A phenylalanine on one of the target's strands lies among valines and leucines, forming a nonpolar patch bordered by polar helix and loop residues. The target is a DUF2283 domain-containing protein from Spirosoma, possibly a single domain of it, and the binder is a nanobody. All structures here are predicted, and every change in binding is a computational model's assessment of them, not a measurement.

Target sequence: MIKIHYDDKYEYYLSYFEGIPVKILRDRKTGEILFDAGSVAECLGYESTQAMMSDDQVLDTINQHTQETGTTPLRRI

Starting nanobody: QVQLVETGGGLVQAGGSLRLSCATSGFTGIGYSMGWYRQAPGKERELVASIIFVIGTNYADSVKGRFTISRDNAKNTISLEMNSLKPDDTAVYYCNIKIGRGGRYNNWGQGTQVTVSS

Predicted structure:
């Protein structure tokens, strides 16, 4: 991972999955890791972030992750 | 060719435990979704547990707290730990991997029977 930016809340990193750049956020207070929703949508082959977020299996998985951890796995940048 | 081989099924008494394993091979790249489904006689195949790349895991309500899905990328295996088994868990369990853009290539194993006696 390559650190590319930070602000008051997050550190921003770039990593690559199958040659596709994925932006990753680290919450500076908690250390929790979130993934840029647009980057993940591209990796998974969705036409858009909205298309990915409209997939019921994706939504159910996000909801279950959030219920278990108290945080969402994805963030729109 | 993508190959999925399930092992670990069998007969177990209610309250018992089983661990299913799925050996995966024959593909490269990111698995969009990896999971376990089951089908009991006369019923439709239903999702038991899945892992979606980066997003997390999802469990059917009927198995939450009892089953745990895991992935070992070094061994190319997907596992389902099943505890506190009930007769209603009796089914053929199938390993599933969706690969390619948008998960368009859906791949299934041949299934392993799990039978839970009372």
């Amino acid at each position: 991972m390559i650190k590319i930016h930070y602000d008051d809340k997050y550190e921003y990193y770039l990593s690559y999955f199958e040659g596709i750049p994925v932006k990753i956020l680290r919450d500076r207070k908690t250390g929790e890791i979130l993934f840029d929703a647009g980057s993940v949508a591209e990796c998974l082959g969705y036409e858009s972030t909205q298309a990915m977020m409209s997939d019921d299996q994706v939504l159910d998985t996000i909801n279950q992750h959030t219920q278990e951890t108290g945080t969402t796995p994805l963030r729109r940048i | 060719q993508v190959q999925l081989v399930e092992t670990g099924g069998g007969l177990v008494q209610a309250g018992g435990s089983l661990r299913l394993s799925c050996a995966t091979s024959g593909f490269t790249g990111i698995g969009y979704s990896m999971g376990w489904y089951r089908q009991a006689p006369g019923k439709e195949r239903e999702l038991v547990a899945s892992i979606i790349f980066v997003i997390g895991t999802n469990y059917a309500d009927s198995v939450k707290g009892r089953f745990t899905i895991s992935r070992d990328n070094a061994k190319n295996t997907i596992s389902l730990e099943m505890n506190s088994l009930k007769p209603d868990d009796t089914a053929v369990y199938y390993c599933n991997i969706k690969i390619g853009r948008g998960g368009r290539y859906n791949n299934w194993g041949q299934g392993t029977q799990v039978t839970v006696s009372s």

Numbering runs sequentially along each chain, without an antibody scheme. The phenylalanine is the target's F17, and the nanobody's CDR2 covers the surface around it, with I52, F53, V54 and I55 in a nonpolar row. CDR1 reaches the target's E18 and Y46, and CDR3 meets its L44 and G45. Each trial is compared with the parent sequence, the best design up to that point.

Trial 1 combines I52W and I55F in CDR2 and ranks lower. In the parent sequence, I52 rests against the target's Q57, V58 and T61, and I55 against its V58, T61, I62 and L74. The variant cannot be placed reliably, so its contacts are unknown. Aromatic rings may be too bulky for this helix face.

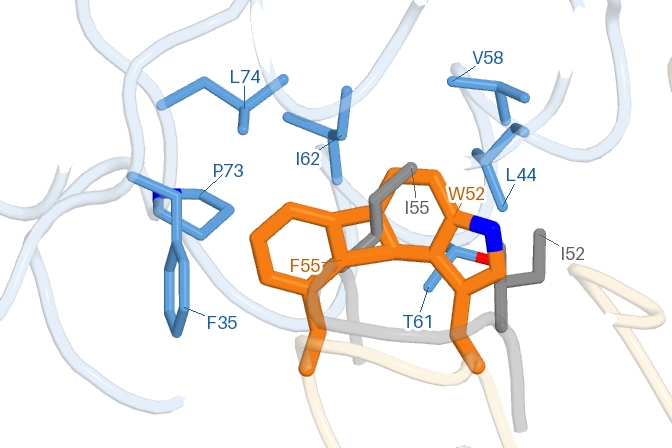
I52W and I55F near the target's V58, T61, I62 and L74, with old side chains in gray, new ones in orange and target residues in blue. Only one of the repeated predictions is pictured each time, with dashes for its possible hydrogen bonds; some don't hold up in repeat predictions, and the text doesn't count them.

Trial 2, I30G in CDR1, ranks about level with the parent sequence and is not kept. The isoleucine's contact with the target's E18 gives way to a backbone hydrogen bond to the same residue, so this side chain appears dispensable.

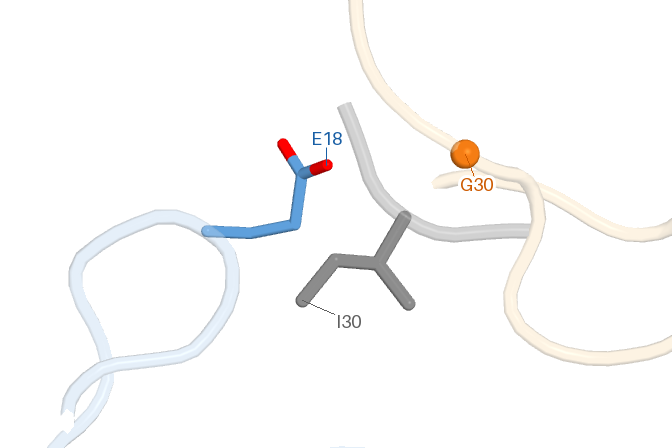
I30G beside the target's E18, with the old binder laid onto the new pose.

With S50H, I52H and R101W, trial 3 is predicted to weaken binding. Originally the binder's S50 grazes the target's Q57, I52 lies on that same helix, and R101 touches the target's G45. No dependable pose emerges. A polar ring may suit the target's V58 less than isoleucine does, but any of these mutations could be responsible.

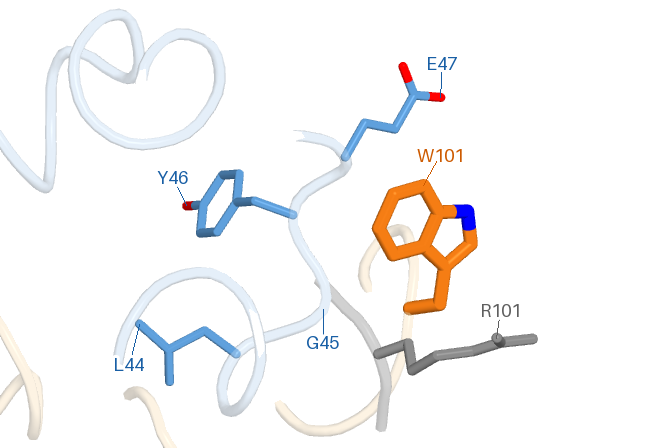
R101W near the target's L44, G45, Y46 and E47, laid onto the earlier pose.

Trial 4 pairs G29S with I30G, and the ranking is essentially unchanged. Both CDR1 positions now only brush the target's E18, while the binder's Y32 gains a hydrogen bond to it. This edge of the interface seems to tolerate rearrangement, and the parent sequence stays.

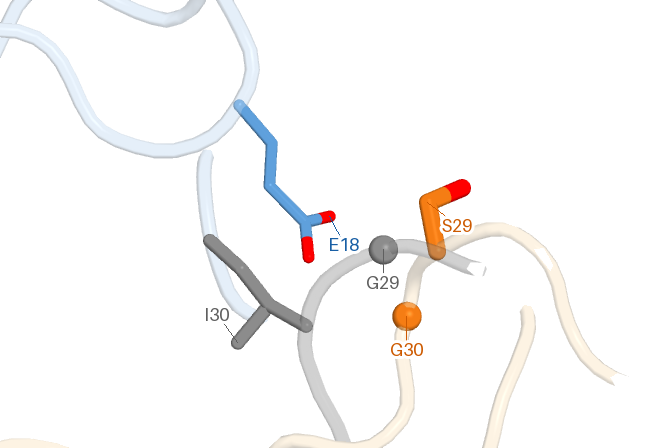
G29S and I30G beside the target's E18, with the old binder laid onto the new pose.

G29S, I30S and I55H rank lower in trial 5, and the complex becomes uncertain. Since similar CDR1 mutations are tolerated, suspicion falls on I55H, which puts a polar ring where isoleucine meets the target's V58, I62 and L74.

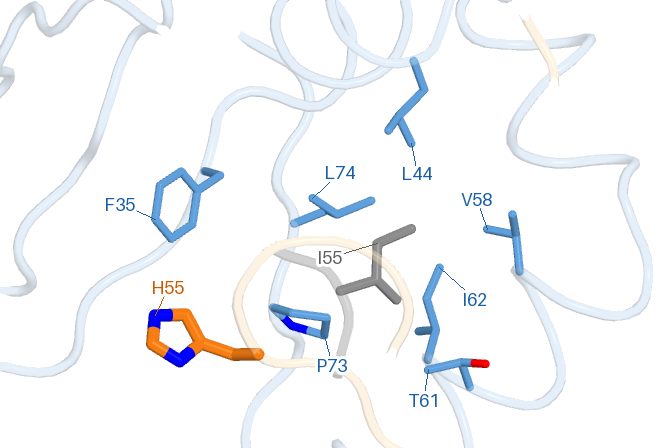
I55H among the target's V58, T61, I62 and L74, laid onto the earlier pose.

Trial 6 joins S33F to I55H and also ranks lower, without a trustworthy pose. The binder's S33 has only marginal contact with the target's Q57, and phenylalanine would need much more room there. The recurrence of I55H strengthens the case against it without isolating it.

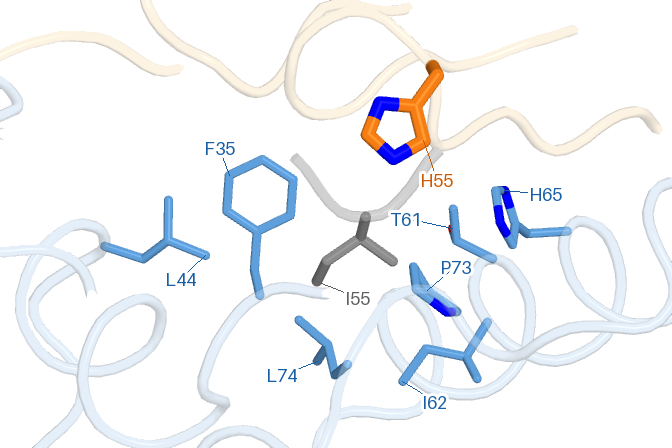
I55H near the target's T61, I62 and L74, laid onto the earlier pose.

In trial 7, I55Y, N58S and G102M are predicted to weaken binding. Besides replacing the isoleucine, they alter the binder's N58, which hydrogen-bonds to the target's Q64, and G102, whose backbone bonds to that of the target's L44. Serine may be too short to reach Q64, but the variant's placement is too doubtful to tell.

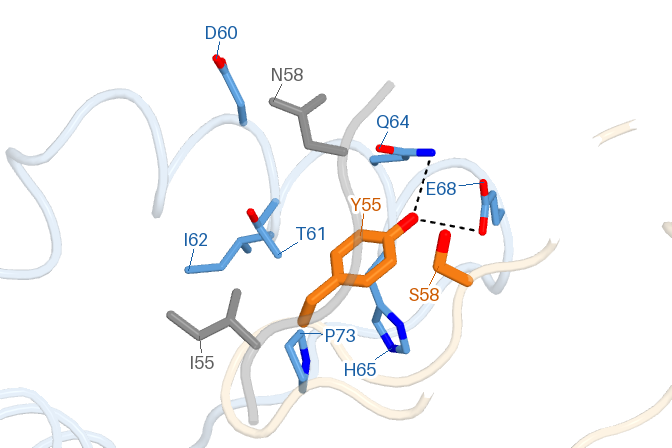
I55Y and N58S near the target's D60, T61, I62 and Q64.

Trial 8, S33G with I55V, ranks lower and yields no reliable complex. Valine keeps isoleucine's branched, nonpolar character but is a carbon shorter, so it may underfill the space by the target's I62 and L74. Glycine at position 33 could also loosen CDR1.

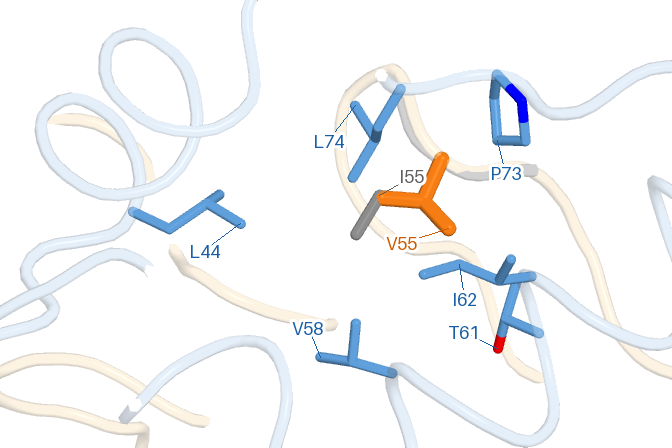
I55V among the target's V58, T61, I62 and L74.

V54I, I55P and R101Y give trial 9 a lower rank and an unresolved interface. In the parent sequence, V54 touches the target's F35 and V40, and R101 its G45. Proline restricts the backbone and removes an amide hydrogen, so a distorted CDR2 is one plausible cause.

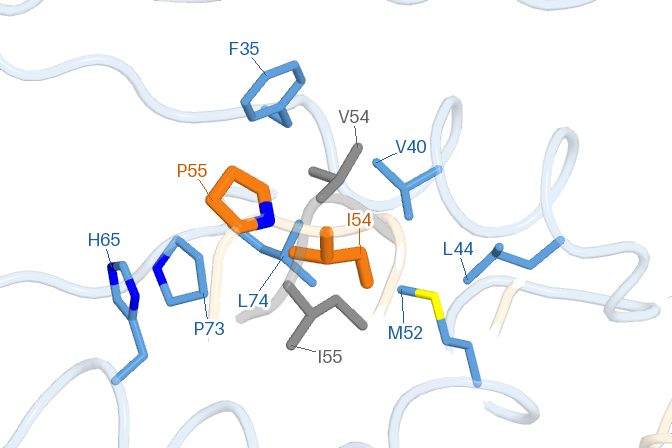
V54I and I55P near the target's F35, V40 and L74, laid onto the earlier pose.

Trial 10 brings N58E, Y59Q and R101K, and predicted binding weakens. The binder's N58 lies against the target's D60 and T61, and the backbone of Y59 bonds to the target's Q64. Glutamate at position 58 would bring like charges together at D60, although no credible pose is available to confirm this.

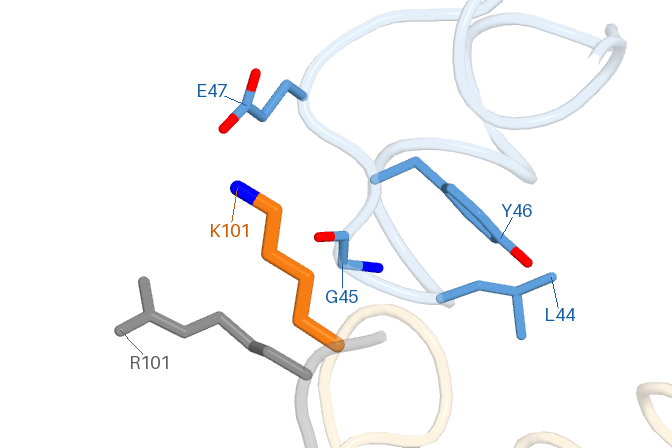
R101K near the target's L44, G45, Y46 and E47, laid onto the earlier pose.

Trial 11 tests V54Y with G56D and ranks lower, with no settled placement. Tyrosine would put a large ring and a hydroxyl by the target's F35 and V40. Aspartate adds bulk and charge where the binder's G56 just skims the target's T61. Either might upset the loop's fit.

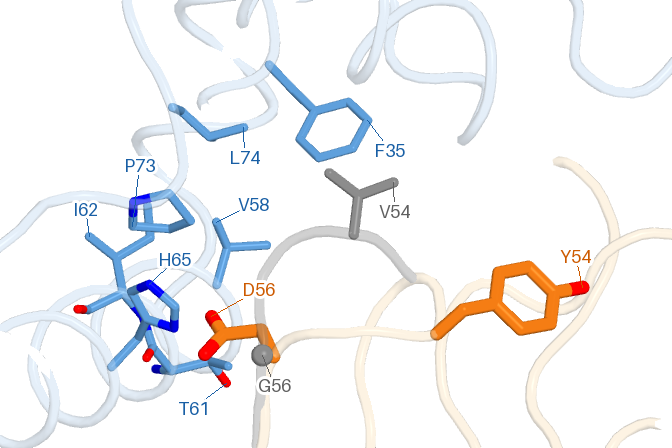
V54Y and G56D near the target's F35, T61 and H65, laid onto the earlier pose.

G29S, V54G and N58R leave the rank much the same in trial 12 and are not carried forward. The binder's S29 hydrogen-bonds to the target's E18, and R58 forms a salt bridge with its D60. Glycine at position 54, however, makes only faint contact with the target's F35 and V40. Polar gains may be offsetting lost nonpolar contact.

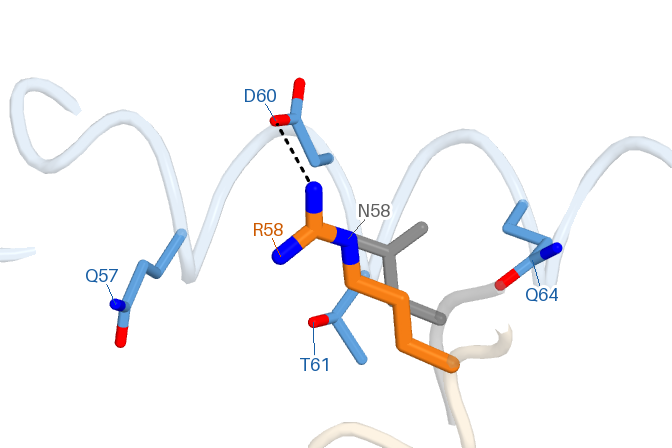
N58R beside the target's Q57, D60, T61 and Q64.

Trial 13, V54L alone, ranks higher and becomes the parent sequence. Leucine keeps valine's contacts with the target's F35 and V40 and extends to its F17 and V22. The binder's framework K64 also comes against the target's Q64. The longer side chain probably fills the hydrophobic pocket more completely, shielding more of it from water.

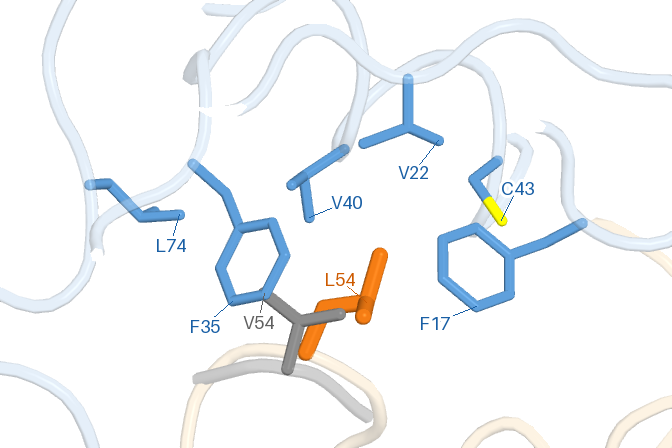
V54L among the target's F17, V22, F35 and V40.

Trial 14 introduces I30T, S50T and L54W and ranks lower. The binder's T30 loses contact with the target's E18, and T50 remains peripheral. Tryptophan reaches the target's C43 and L44 but gives up V22. The binder's F53 loses its contact with that L44, and G102 its backbone bond to it. The large ring may be crowding its neighbors out, though it is not tested alone.

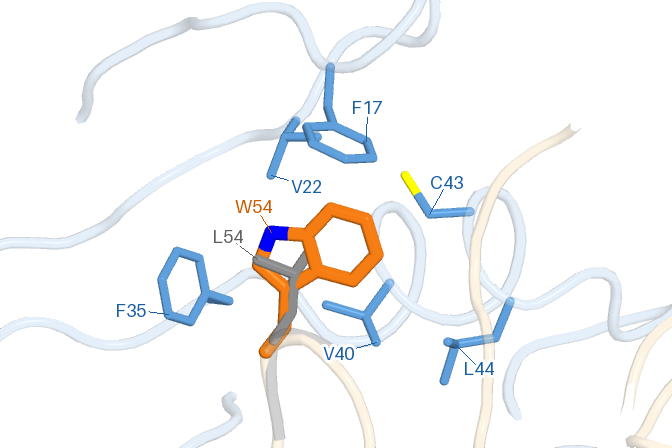
L54W among the target's F17, V22, F35, V40, C43 and L44.

In trial 15, T57A and N58R are predicted to strengthen binding greatly, and both enter the parent sequence. The binder's position 57 touches the target only lightly before and after. Arginine trades asparagine's hydrogen bond to the target's Q64 for a salt bridge with D60, and lies along Q57, T61 and Q64 on the same helix. The binder's Y32 replaces S33 and K98 in bonding to that Q57, and R101 bonds to the backbone of the target's G45. Arginine's reach and charge are the likely benefit, though T57A may contribute. The contrast with trial 12 suggests that the gain shows when position 54 fills its pocket.

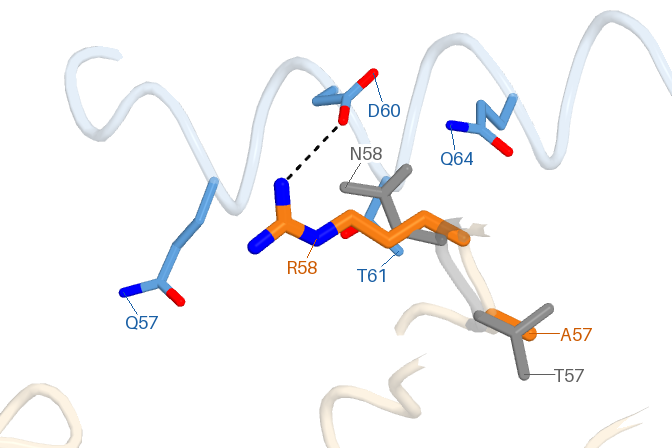
T57A and N58R near the target's Q57, D60, T61 and Q64.

Trial 16, G56A alone, ranks far lower. The glycine only grazes the target's T61 and H65, yet one added methyl leaves the complex without a reliable pose. These slight contacts do not explain the loss. CDR2 may need a backbone shape accessible to glycine, or there may be no room for a side chain.

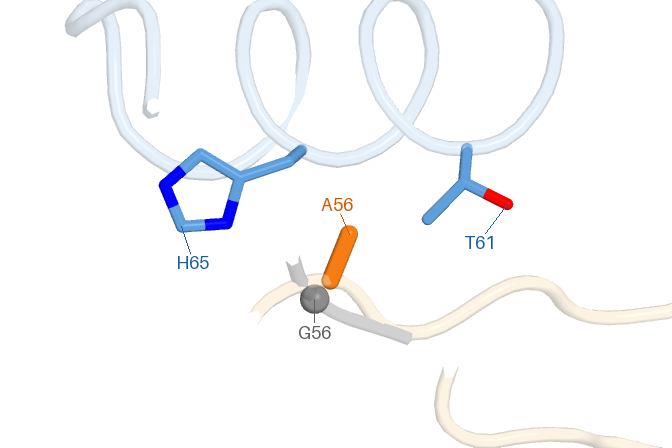
G56A near the target's T61 and H65, laid onto the earlier pose.

R58K and Y59K, in trial 17, are predicted to weaken binding sharply. Lysine 58 keeps the salt bridge to the target's D60 but loses the contacts with its Q57 and T61. The binder's position 59 retains its backbone bond to the target's Q64, while I52 parts from the target's V58. Charge alone seems insufficient: arginine's broad guanidinium group may matter, as may the lost tyrosine.

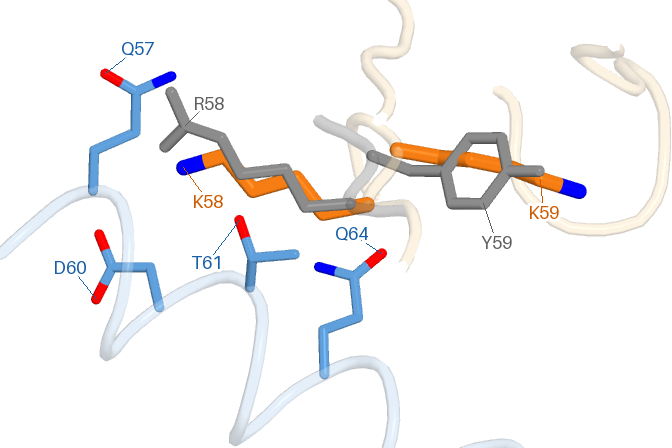
R58K and Y59K near the target's Q57, D60, T61 and Q64.

Trial 18 makes M34T, K98A and G102K and ranks higher, so the parent sequence takes all three. The binder's position 34 has no lasting target contact either way, and K98A removes a slight touch on the target's Q57. In CDR3, K102 preserves the backbone bond to the target's L44, rests against its Y46 and forms a salt bridge with its E47. Lysine's hydrocarbon stem and charged tip suit this aromatic and acidic pair, making G102K the likeliest contributor, though it is not isolated.

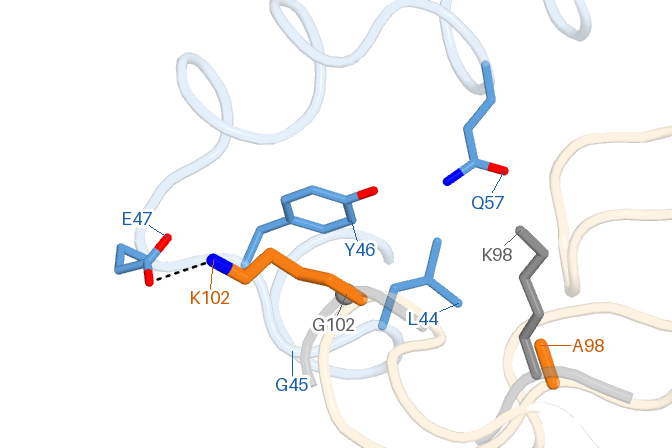
K98A and G102K near the target's L44, Y46, E47 and Q57.

With I55W and G56L, trial 19 ranks far lower and gives no dependable structure. Tryptophan replaces an isoleucine fitted among the target's V40, V58, T61, I62 and L74, and leucine replaces the glycine by its T61 and H65. Since even alanine is costly at position 56, G56L could account for the loss by itself.

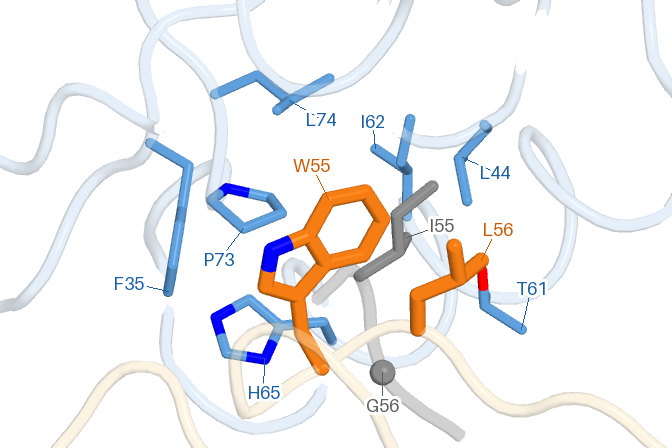
I55W and G56L near the target's T61, I62, H65 and L74, laid onto the earlier pose.

The best design overall comes from trial 18 and carries M34T, V54L, T57A, N58R, K98A and G102K. It ranks far higher than the starting nanobody, and its interface is predicted with confidence.

Final sequence: QVQLVETGGGLVQAGGSLRLSCATSGFTGIGYSTGWYRQAPGKERELVASIIFLIGARYADSVKGRFTISRDNAKNTISLEMNSLKPDDTAVYYCNIAIGRKGRYNNWGQGTQVTVSS

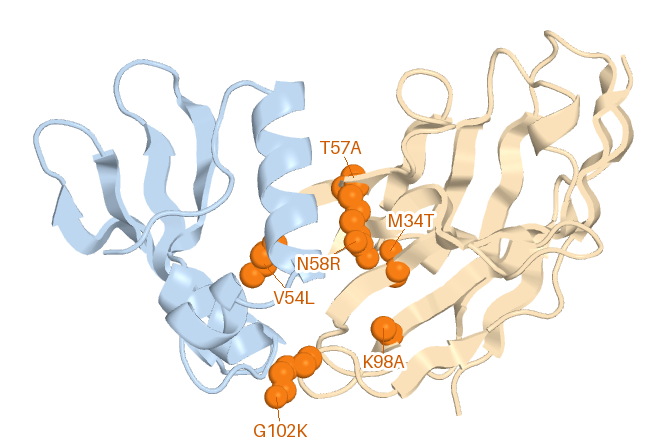
The whole final complex, with the target in pale blue, the binder in pale orange and side chains that differ from the start as orange spheres.

For this target, the predictions favor a closely fitted nonpolar CDR2. Leucine at binder position 54 suits the pocket formed by the target's F17, V22, F35 and V40. Beside it, F53 covers the target's F17 and L44, and isoleucines at 52 and 55 meet the helix bearing its V58 and T61. Every variant replacing either isoleucine ranks lower, although each also carries other mutations. Glycine is preferred at binder position 56.

Around this core, the predictions favor long, positive side chains facing the target's acids: arginine at binder position 58 for D60, and probably lysine at 102 for E47. The binder's Y32 supplies hydrogen bonds to the target's Y46 and Q57, while positions 29 and 30 appear tolerant. The changes to avoid are a side chain at 56 and, less certainly, large rings at 52, 54 or 55, and an acid or a lysine in place of the arginine at 58.